Editing a nanobody against a glyoxalase-like domain

A histidine at the end of a helix is the most distinctive residue in this site, since its ring can both pack against a neighbour and make hydrogen bonds. It belongs to a glyoxalase-like domain-containing protein from Synechococcales, and the binder is a nanobody (VHH). Every structure here is computed, and every outcome rests on a predicted assessment of the interface, with nothing measured.

Target sequence: MLAADDPAALARFYGALLEVEPQQGLSPSHWRLPWPAGGWLEVYGPSRSRPQQRQQGRLALCLQREADGTGTVARLNAWISRALHLGASALDPARQESFGAEAWLLDPEGNRLLLLVLP

Starting nanobody: QVQLVESVGGLVQPGDSLRLSCAASGPISTVLVYAWFRQVPGKEREFVSHILLDGRTKYADSVEGRFTISRDSAKRTVYLQMNTLAPEDTAAYYCAAFDVRYGTKLTEENFASWGQGTLVTVSS

Computed backbone of the complex, before any changes:
Amino acid sequence: MLAADDPAALARFYGALLEVEPQQGLSPSHWRLPWPAGGWLEVYGPSRSRPQQRQQGRLALCLQREADGTGTVARLNAWISRALHLGASALDPARQESFGAEAWLLDPEGNRLLLLVLP
Amino acid sequence: QVQLVESVGGLVQPGDSLRLSCAASGPISTVLVYAWFRQVPGKEREFVSHILLDGRTKYADSVEGRFTISRDSAKRTVYLQMNTLAPEDTAAYYCAAFDVRYGTKLTEENFASWGQGTLVTVSS
């Protein structure tokens, strides 16, 4: 589960990047979207009865796609530019690794996010 | 640093069309977004349009439906087609480029490279 200041907006951000439609949960402050590997990303607003403090740690979401031709970096740069349009912040330029191309970003609420394009 | 050079603008009549071009040179492989901004004399510079690497576009409400941004990667050129021009479109038009090495968010202040600007005047 991902705690959010604005769950609907954050769910729309990830939905746009993953090309899936967010679904409202049991309340206006609870949203969910299907995760590519299965399951759900749950996005919710913390409350006084269900508090969730902001945390700094080593956990980050990794969004993953396959290249659609040649140039994993080219596909990744297009994905980064879309993320920026949607309100993300760039931390690093795209980097080629042996397993694919990757770039670190912050989502619109400042959570660390890795975009990864596999060959 | 990426260099941007706008075409010459012009003086046109209401209802006319004009196409601006912006030639990009230098390390353009790092550019993630190209944009047009404009500044009406006496006002703050405002967003007009941008184009992403995947071809998605965004327009200010005041120009949507009349202006079209496009890009020719082979020519390293960005275009702004301005149709149905009106006196309120009179402004200096600026081409700009966003490069992740110089900015973290897609906002006007984070565009690293700018053209010198070109004046478009729509007479009454």

Numbering is sequential along each chain, with no antibody scheme applied. On the target, the site comprises helix residues N77, A78, I80, S81, R82, L84 and that histidine, H85, followed by loop residues G87 to A90 and P93. Edits are always to the nanobody, and each variant is made from and compared with the working design, meaning the best so far.

T104I changes a CDR3 threonine whose backbone hydrogen-bonds to the backbone of target A90. The variant is predicted to bind less avidly than the working design. It has no reliable pose to inspect. Isoleucine keeps the backbone groups, so the trouble presumably comes from extra bulk or the missing hydroxyl.

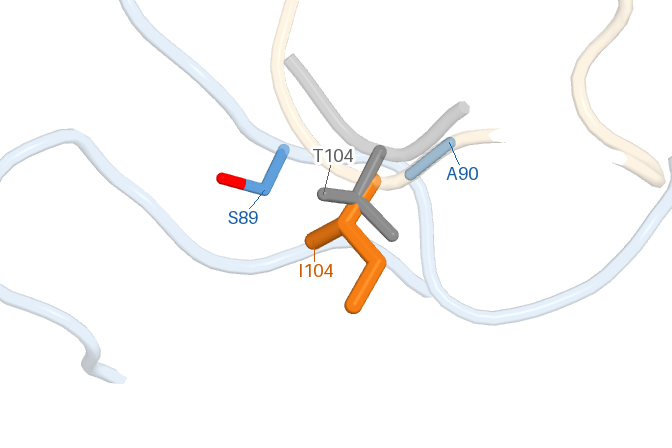
T104I beside target S89 and A90, with the old side chain gray, the new one orange and the target's residues blue. Here and below, any dashes link polar atoms that lie close in one sampled model; the text counts only contacts that most of the models share.

L32P/L53Y/K105T touches all three CDRs. Binder L32 rests on target N77 and I80, binder L53 on N77 and A78, and binder K105 on S89. Modelled affinity sinks far below the working design's, and the complex cannot be placed with confidence. Proline could distort CDR1 and tyrosine could crowd the helix, but the edits cannot be judged separately.

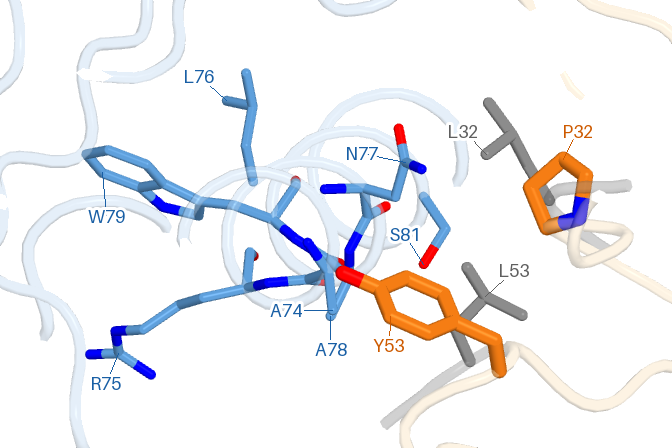
L53Y and L32P overlaid on the earlier pose, near target N77, A78 and S81.

V33N/L53M/K105F replaces the same leucine and lysine, along with CDR1's V33, which only grazes target S81. With these edits, predicted binding comes out much weaker. No trustworthy pose emerges, so the contacts cannot say which edit is responsible.

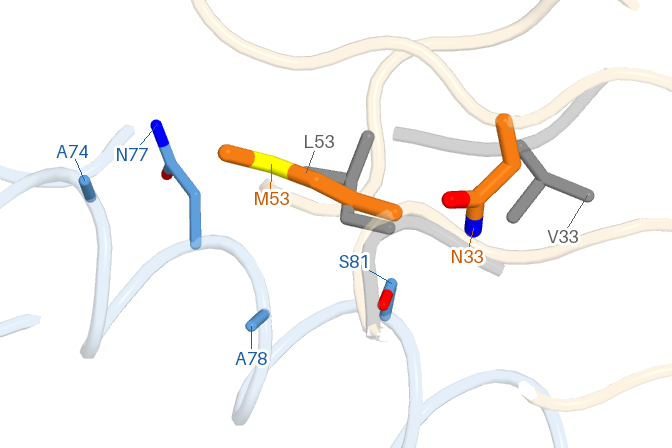
L53M and V33N overlaid on the earlier pose, near target N77, A78 and S81.

L52S/R56T/L106R alters two CDR2 residues and one in CDR3. Binder L52 lies against target S81 and H85, binder R56 against the like-charged R82, and binder L106 against L84. The model suggests that affinity ends up far lower, with the binding mode uncertain. Any relief from separating the arginines may be outweighed by turning two packing leucines into polar residues.

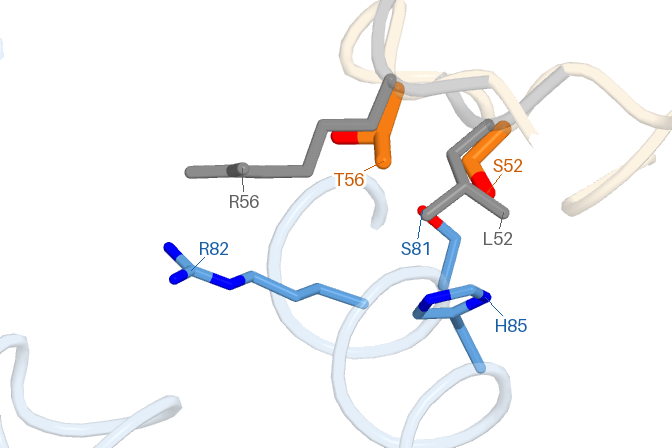
L52S and R56T overlaid on the earlier pose, near target S81, R82 and H85.

L32I/T104F swaps the leucine on target N77 and I80 for its isomer and puts a ring on the residue paired with target A90. The variant is predicted to bind worse, and its docking is doubtful. Extra bulk at 104 would fit the T104I result, though moving the branch at 32 could also matter.

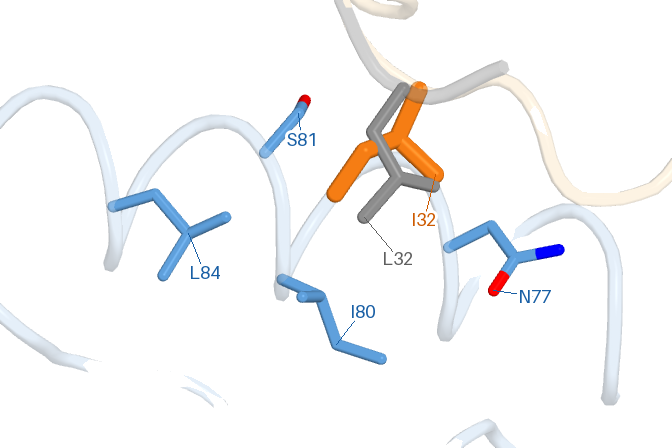
L32I among target N77, I80, S81 and L84.

T104L on its own changes that same backbone partner of target A90. The variant is expected to bind far less avidly, again without a dependable pose. Leucine and isoleucine each do harm unaccompanied, which suggests that this spot by the target loop dislikes larger hydrophobic side chains however they branch.

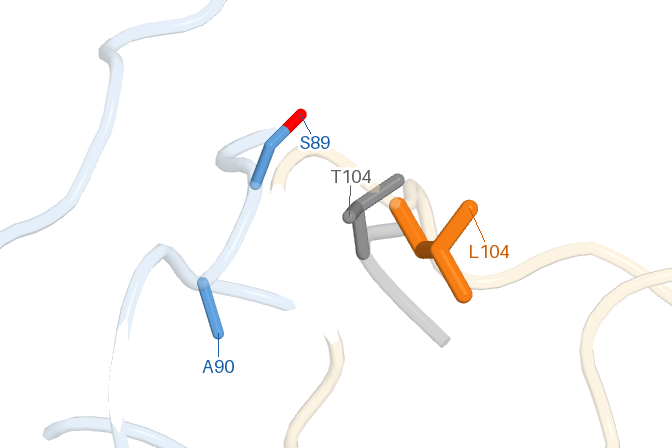
T104L beside target S89 and A90.

V33H/H50Q/T104F combines the ring at 104 with changes to binder V33, at the edge of target S81, and binder H50, which touches and hydrogen-bonds to target H85. Computed affinity drops far below the working design's, and no pose is convincing. Phenylalanine at 104 is already suspect, but the other edits may add to the damage.

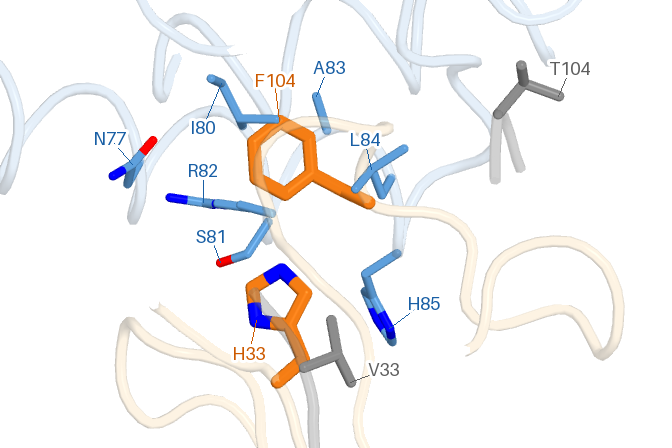
T104F and V33H overlaid on the earlier pose, with target S81, L84 and H85 among the residues drawn.

I28T changes a CDR1 residue that has no consistent contact with the target. With this edit, predicted binding comes out stronger, and the variant becomes the working design. The threonine makes no steady contact either, so the interface does not explain the gain. An indirect effect on the shape of CDR1 is one possibility.

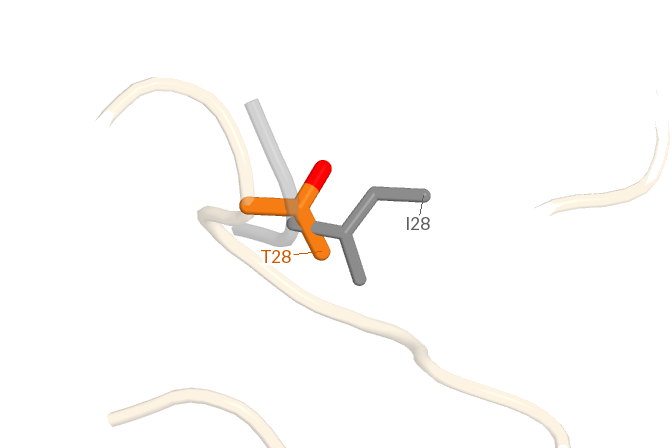
I28T, with no target residue close enough to be drawn.

L32M/T104S comes next. In the working design, binder L32 now lies across target N77, I80, S81 and L84 and has a backbone hydrogen bond to S81, while binder T104 still pairs with A90. The model suggests that the edits leave affinity higher, and both are carried forward. M32 and S104 keep the same contacts as the residues they replace. Flexible methionine may settle more easily on the helix, and serine retains the hydroxyl with less bulk, consistent with the poor showing of larger residues at 104. Neither edit can take the credit alone.

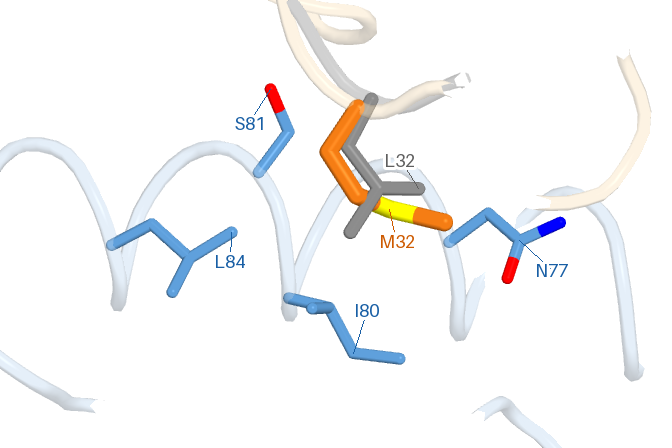
L32M among target N77, I80, S81 and L84.

L52F enlarges the CDR2 leucine that sits on target S81 and H85. The variant is predicted to bind much worse. The phenylalanine still reaches H85 but loses S81, the nanobody shifts, and binder L106 comes off target L84. The ring seems too large for this spot, displacing the binder enough to cost packing in another loop.

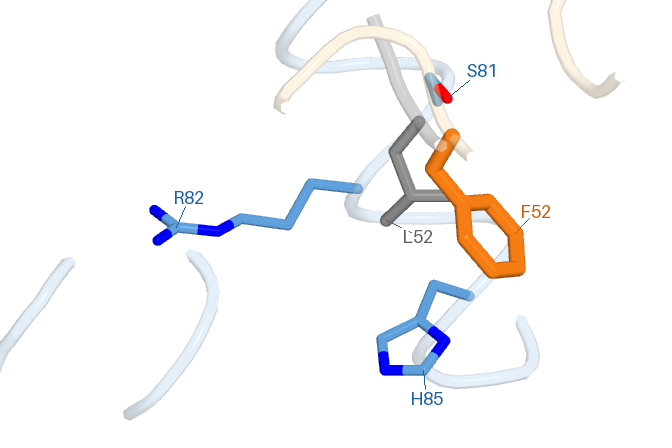
L52F beside target S81, R82 and H85.

D54N/F98V/V100Y edits binder D54, which brushes target A78 and R82, binder F98, which covers L84, and binder V100, which meets A90 and P93. The variant is expected to bind far less avidly, and its placement is unresolved. Losing a negative charge near R82, shrinking the cover over L84 and crowding the loop are all plausible causes.

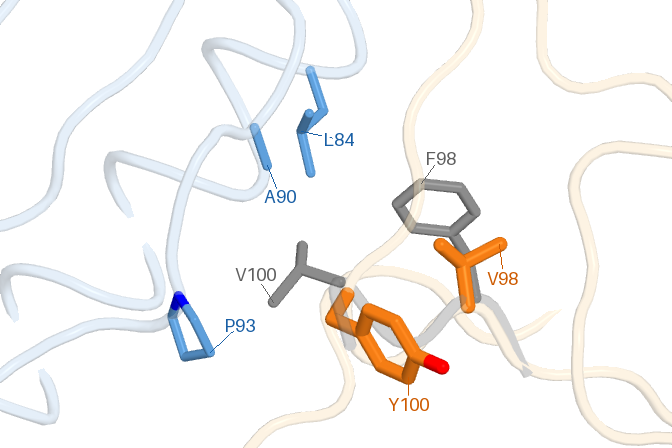
V100Y and F98V overlaid on the earlier pose, near target L84, A90 and P93.

H50R replaces a histidine that by now makes only glancing contact with target H85. Modelled affinity falls far below the working design's, and there is no credible pose. One guess is that more positive charge is unwelcome where binder R56 and K58 already lie near target R82 and H85.

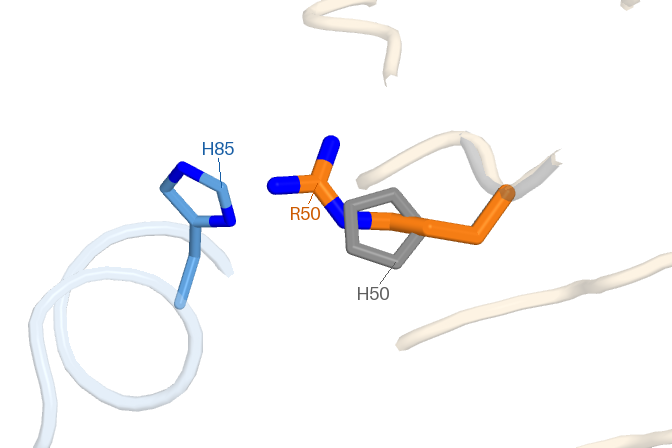
H50R overlaid on the earlier pose, beside target H85.

L53F/K105G changes binder L53, now packed along target N77, A78 and S81 with a backbone hydrogen bond to S81, and binder K105, which skims G87, A88 and S89. With this pair, predicted binding comes out much weaker and the arrangement is uncertain. A ring may fit poorly against the helix, or glycine may loosen CDR3. Each variant that has changed 53 so far has also changed 105, so the two remain entangled.

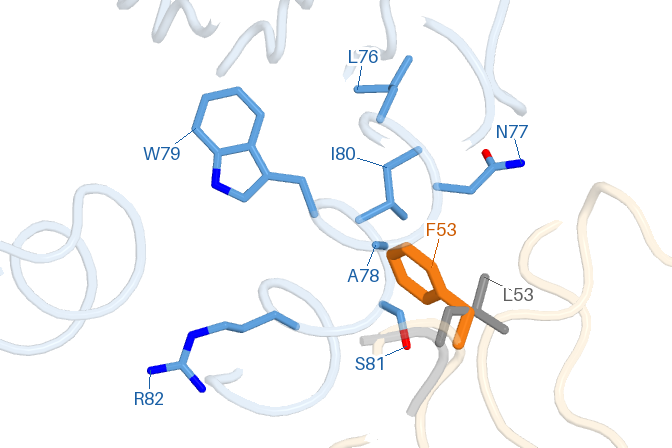
L53F overlaid on the earlier pose, near target N77, A78 and S81.

D54T removes the carboxylate that lies at the fringe of target A78 and R82. The model suggests that this leaves affinity far lower, with no well-defined complex. That is a big effect for such light contact. The charge may attract R82 from a distance, or aspartate may support the CDR2 turn.

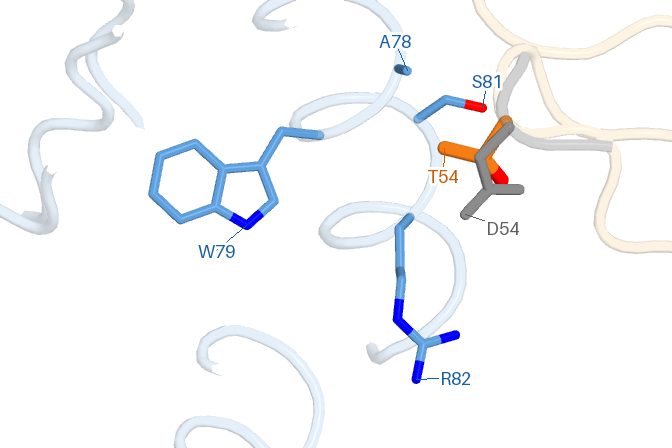
D54T overlaid on the earlier pose, near target A78, S81 and R82.

H50R/R56F/N110G changes binder H50, at the margin of target H85, binder R56, pressed against the like-charged R82, and CDR3's N110, which has no lasting target contact. The variant is predicted to bind better and becomes the working design. R50 hydrogen-bonds to H85, F56 lies on both R82 and H85, and G110 stays clear of the target. Elsewhere, binder D54 gains a salt bridge with R82, and the side chain of binder S104 bonds to the backbone of A90.

Since H50R alone is predicted to be very harmful, its effect evidently depends on its company. A reasonable inference is that replacing R56 removes repulsion, accommodates the new arginine and frees target R82 to pair with D54. Neither R56F nor N110G is tested alone, however.

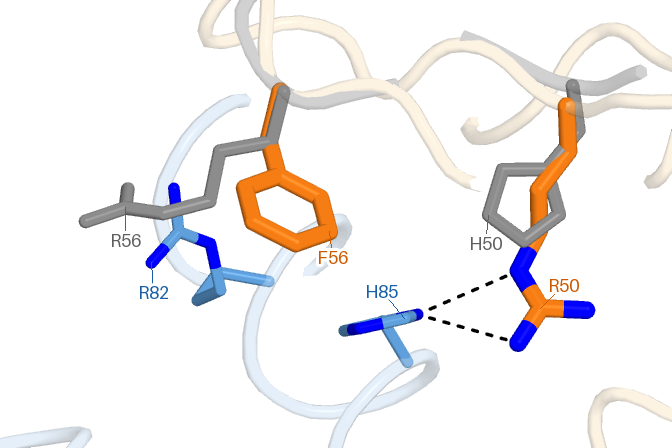
R56F and H50R beside target R82 and H85.

T30Y/D54Q alters CDR1's T30, which touches target P93, and the aspartate now bridged to target R82. The variant is expected to bind far less avidly, and no pose can be trusted. Neutral glutamine cannot form the salt bridge, which may be explanation enough, although tyrosine could also crowd P93.

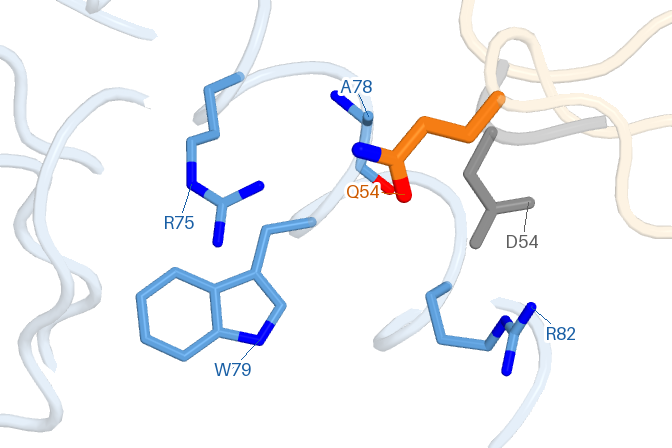
D54Q overlaid on the earlier pose, near target A78 and R82.

L52I/L53Y/F56I stays within CDR2. Binder L52 contacts target S81, R82 and H85, binder L53 contacts N77, A78 and S81, and binder F56 covers R82 and H85. Computed affinity sinks below the working design's. Both isoleucines keep their predecessors' partners, but Y53 loses its packing and backbone hydrogen bond with S81. Binder D54 picks up A78 and a backbone bond to S81, while M32 loses its own bond to S81, and K58 and L106 leave H85. The edits seem to reseat CDR2 at the expense of its neighbours, with tyrosine a suspect but not an isolated cause.

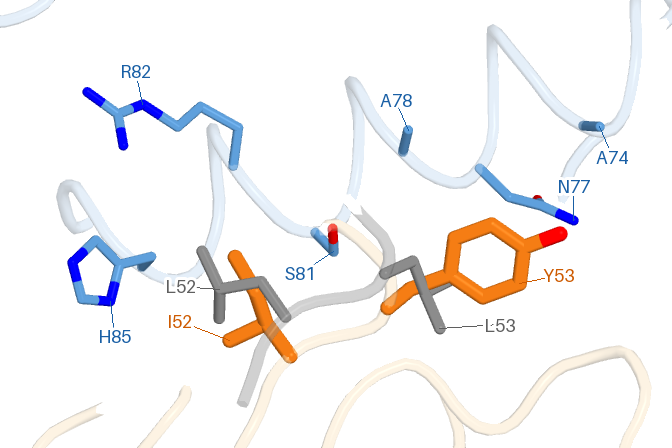
L53Y and L52I along target N77, A78, S81, R82 and H85.

D54K reverses the charge of the binder residue salt-bridged to target R82. With this edit, predicted binding comes out much weaker, and the nanobody finds no convincing position. Lysine would be expected to repel R82, and the result agrees with the earlier variants that give up this aspartate.

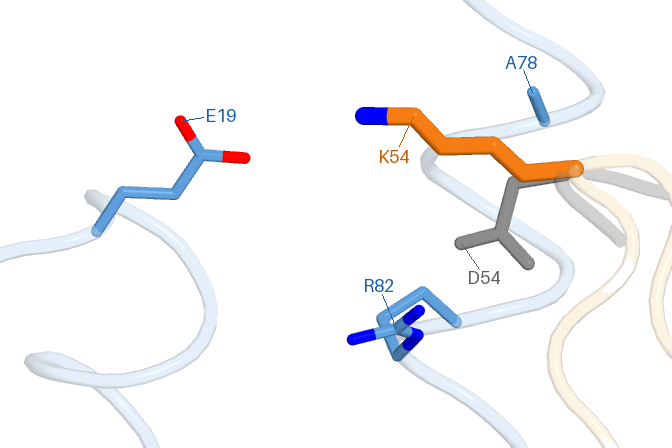
D54K overlaid on the earlier pose, near target E19, A78 and R82.

The best design overall is I28T/L32M/H50R/R56F/T104S/N110G. It is predicted to bind far better than the starting nanobody, and its modelled interface is confident.

Final nanobody: QVQLVESVGGLVQPGDSLRLSCAASGPTSTVMVYAWFRQVPGKEREFVSRILLDGFTKYADSVEGRFTISRDSAKRTVYLQMNTLAPEDTAAYYCAAFDVRYGSKLTEEGFASWGQGTLVTVSS

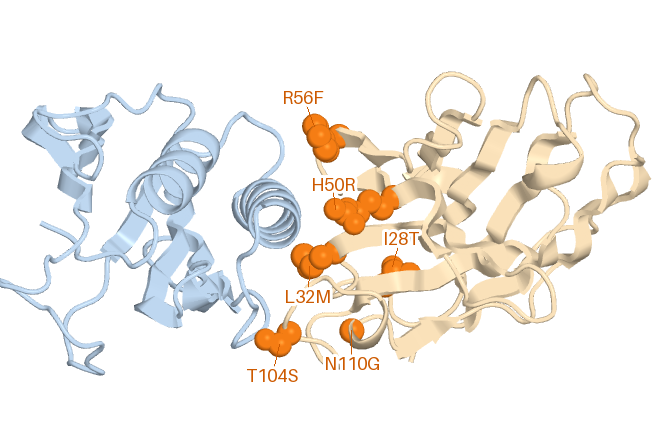
The final complex, with the target pale blue, the binder pale orange and side chains that differ from the start as orange spheres.

For this target, the predictions favor nonpolar side chains of moderate size along the helix. Binder M32 spans N77, I80, S81 and L84, and leucines at 52 and 53 cover the surface around S81, with the backbones of 32 and 53 hydrogen-bonding to that serine. Binder F98 and L106 cover L84. Around target R82 and H85, the favored combination is an aspartate at 54 for the salt bridge, a phenylalanine at 56 lying across both residues, and an arginine at 50 bonded to H85, with K58 alongside. At the target loop, a small hydroxyl-bearing residue at 104 pairs with the backbone of A90, while binder V100 and T30 meet P93. Threonine at 28 is also favored, for reasons the contacts do not reveal.

The predictions argue against larger hydrophobic residues at 104, a phenylalanine at 52, loss or reversal of the charge at 54, and arginine at 50 introduced alone with R56 still in place. Aromatic residues at 53 also look unpromising, though they appear only alongside other edits.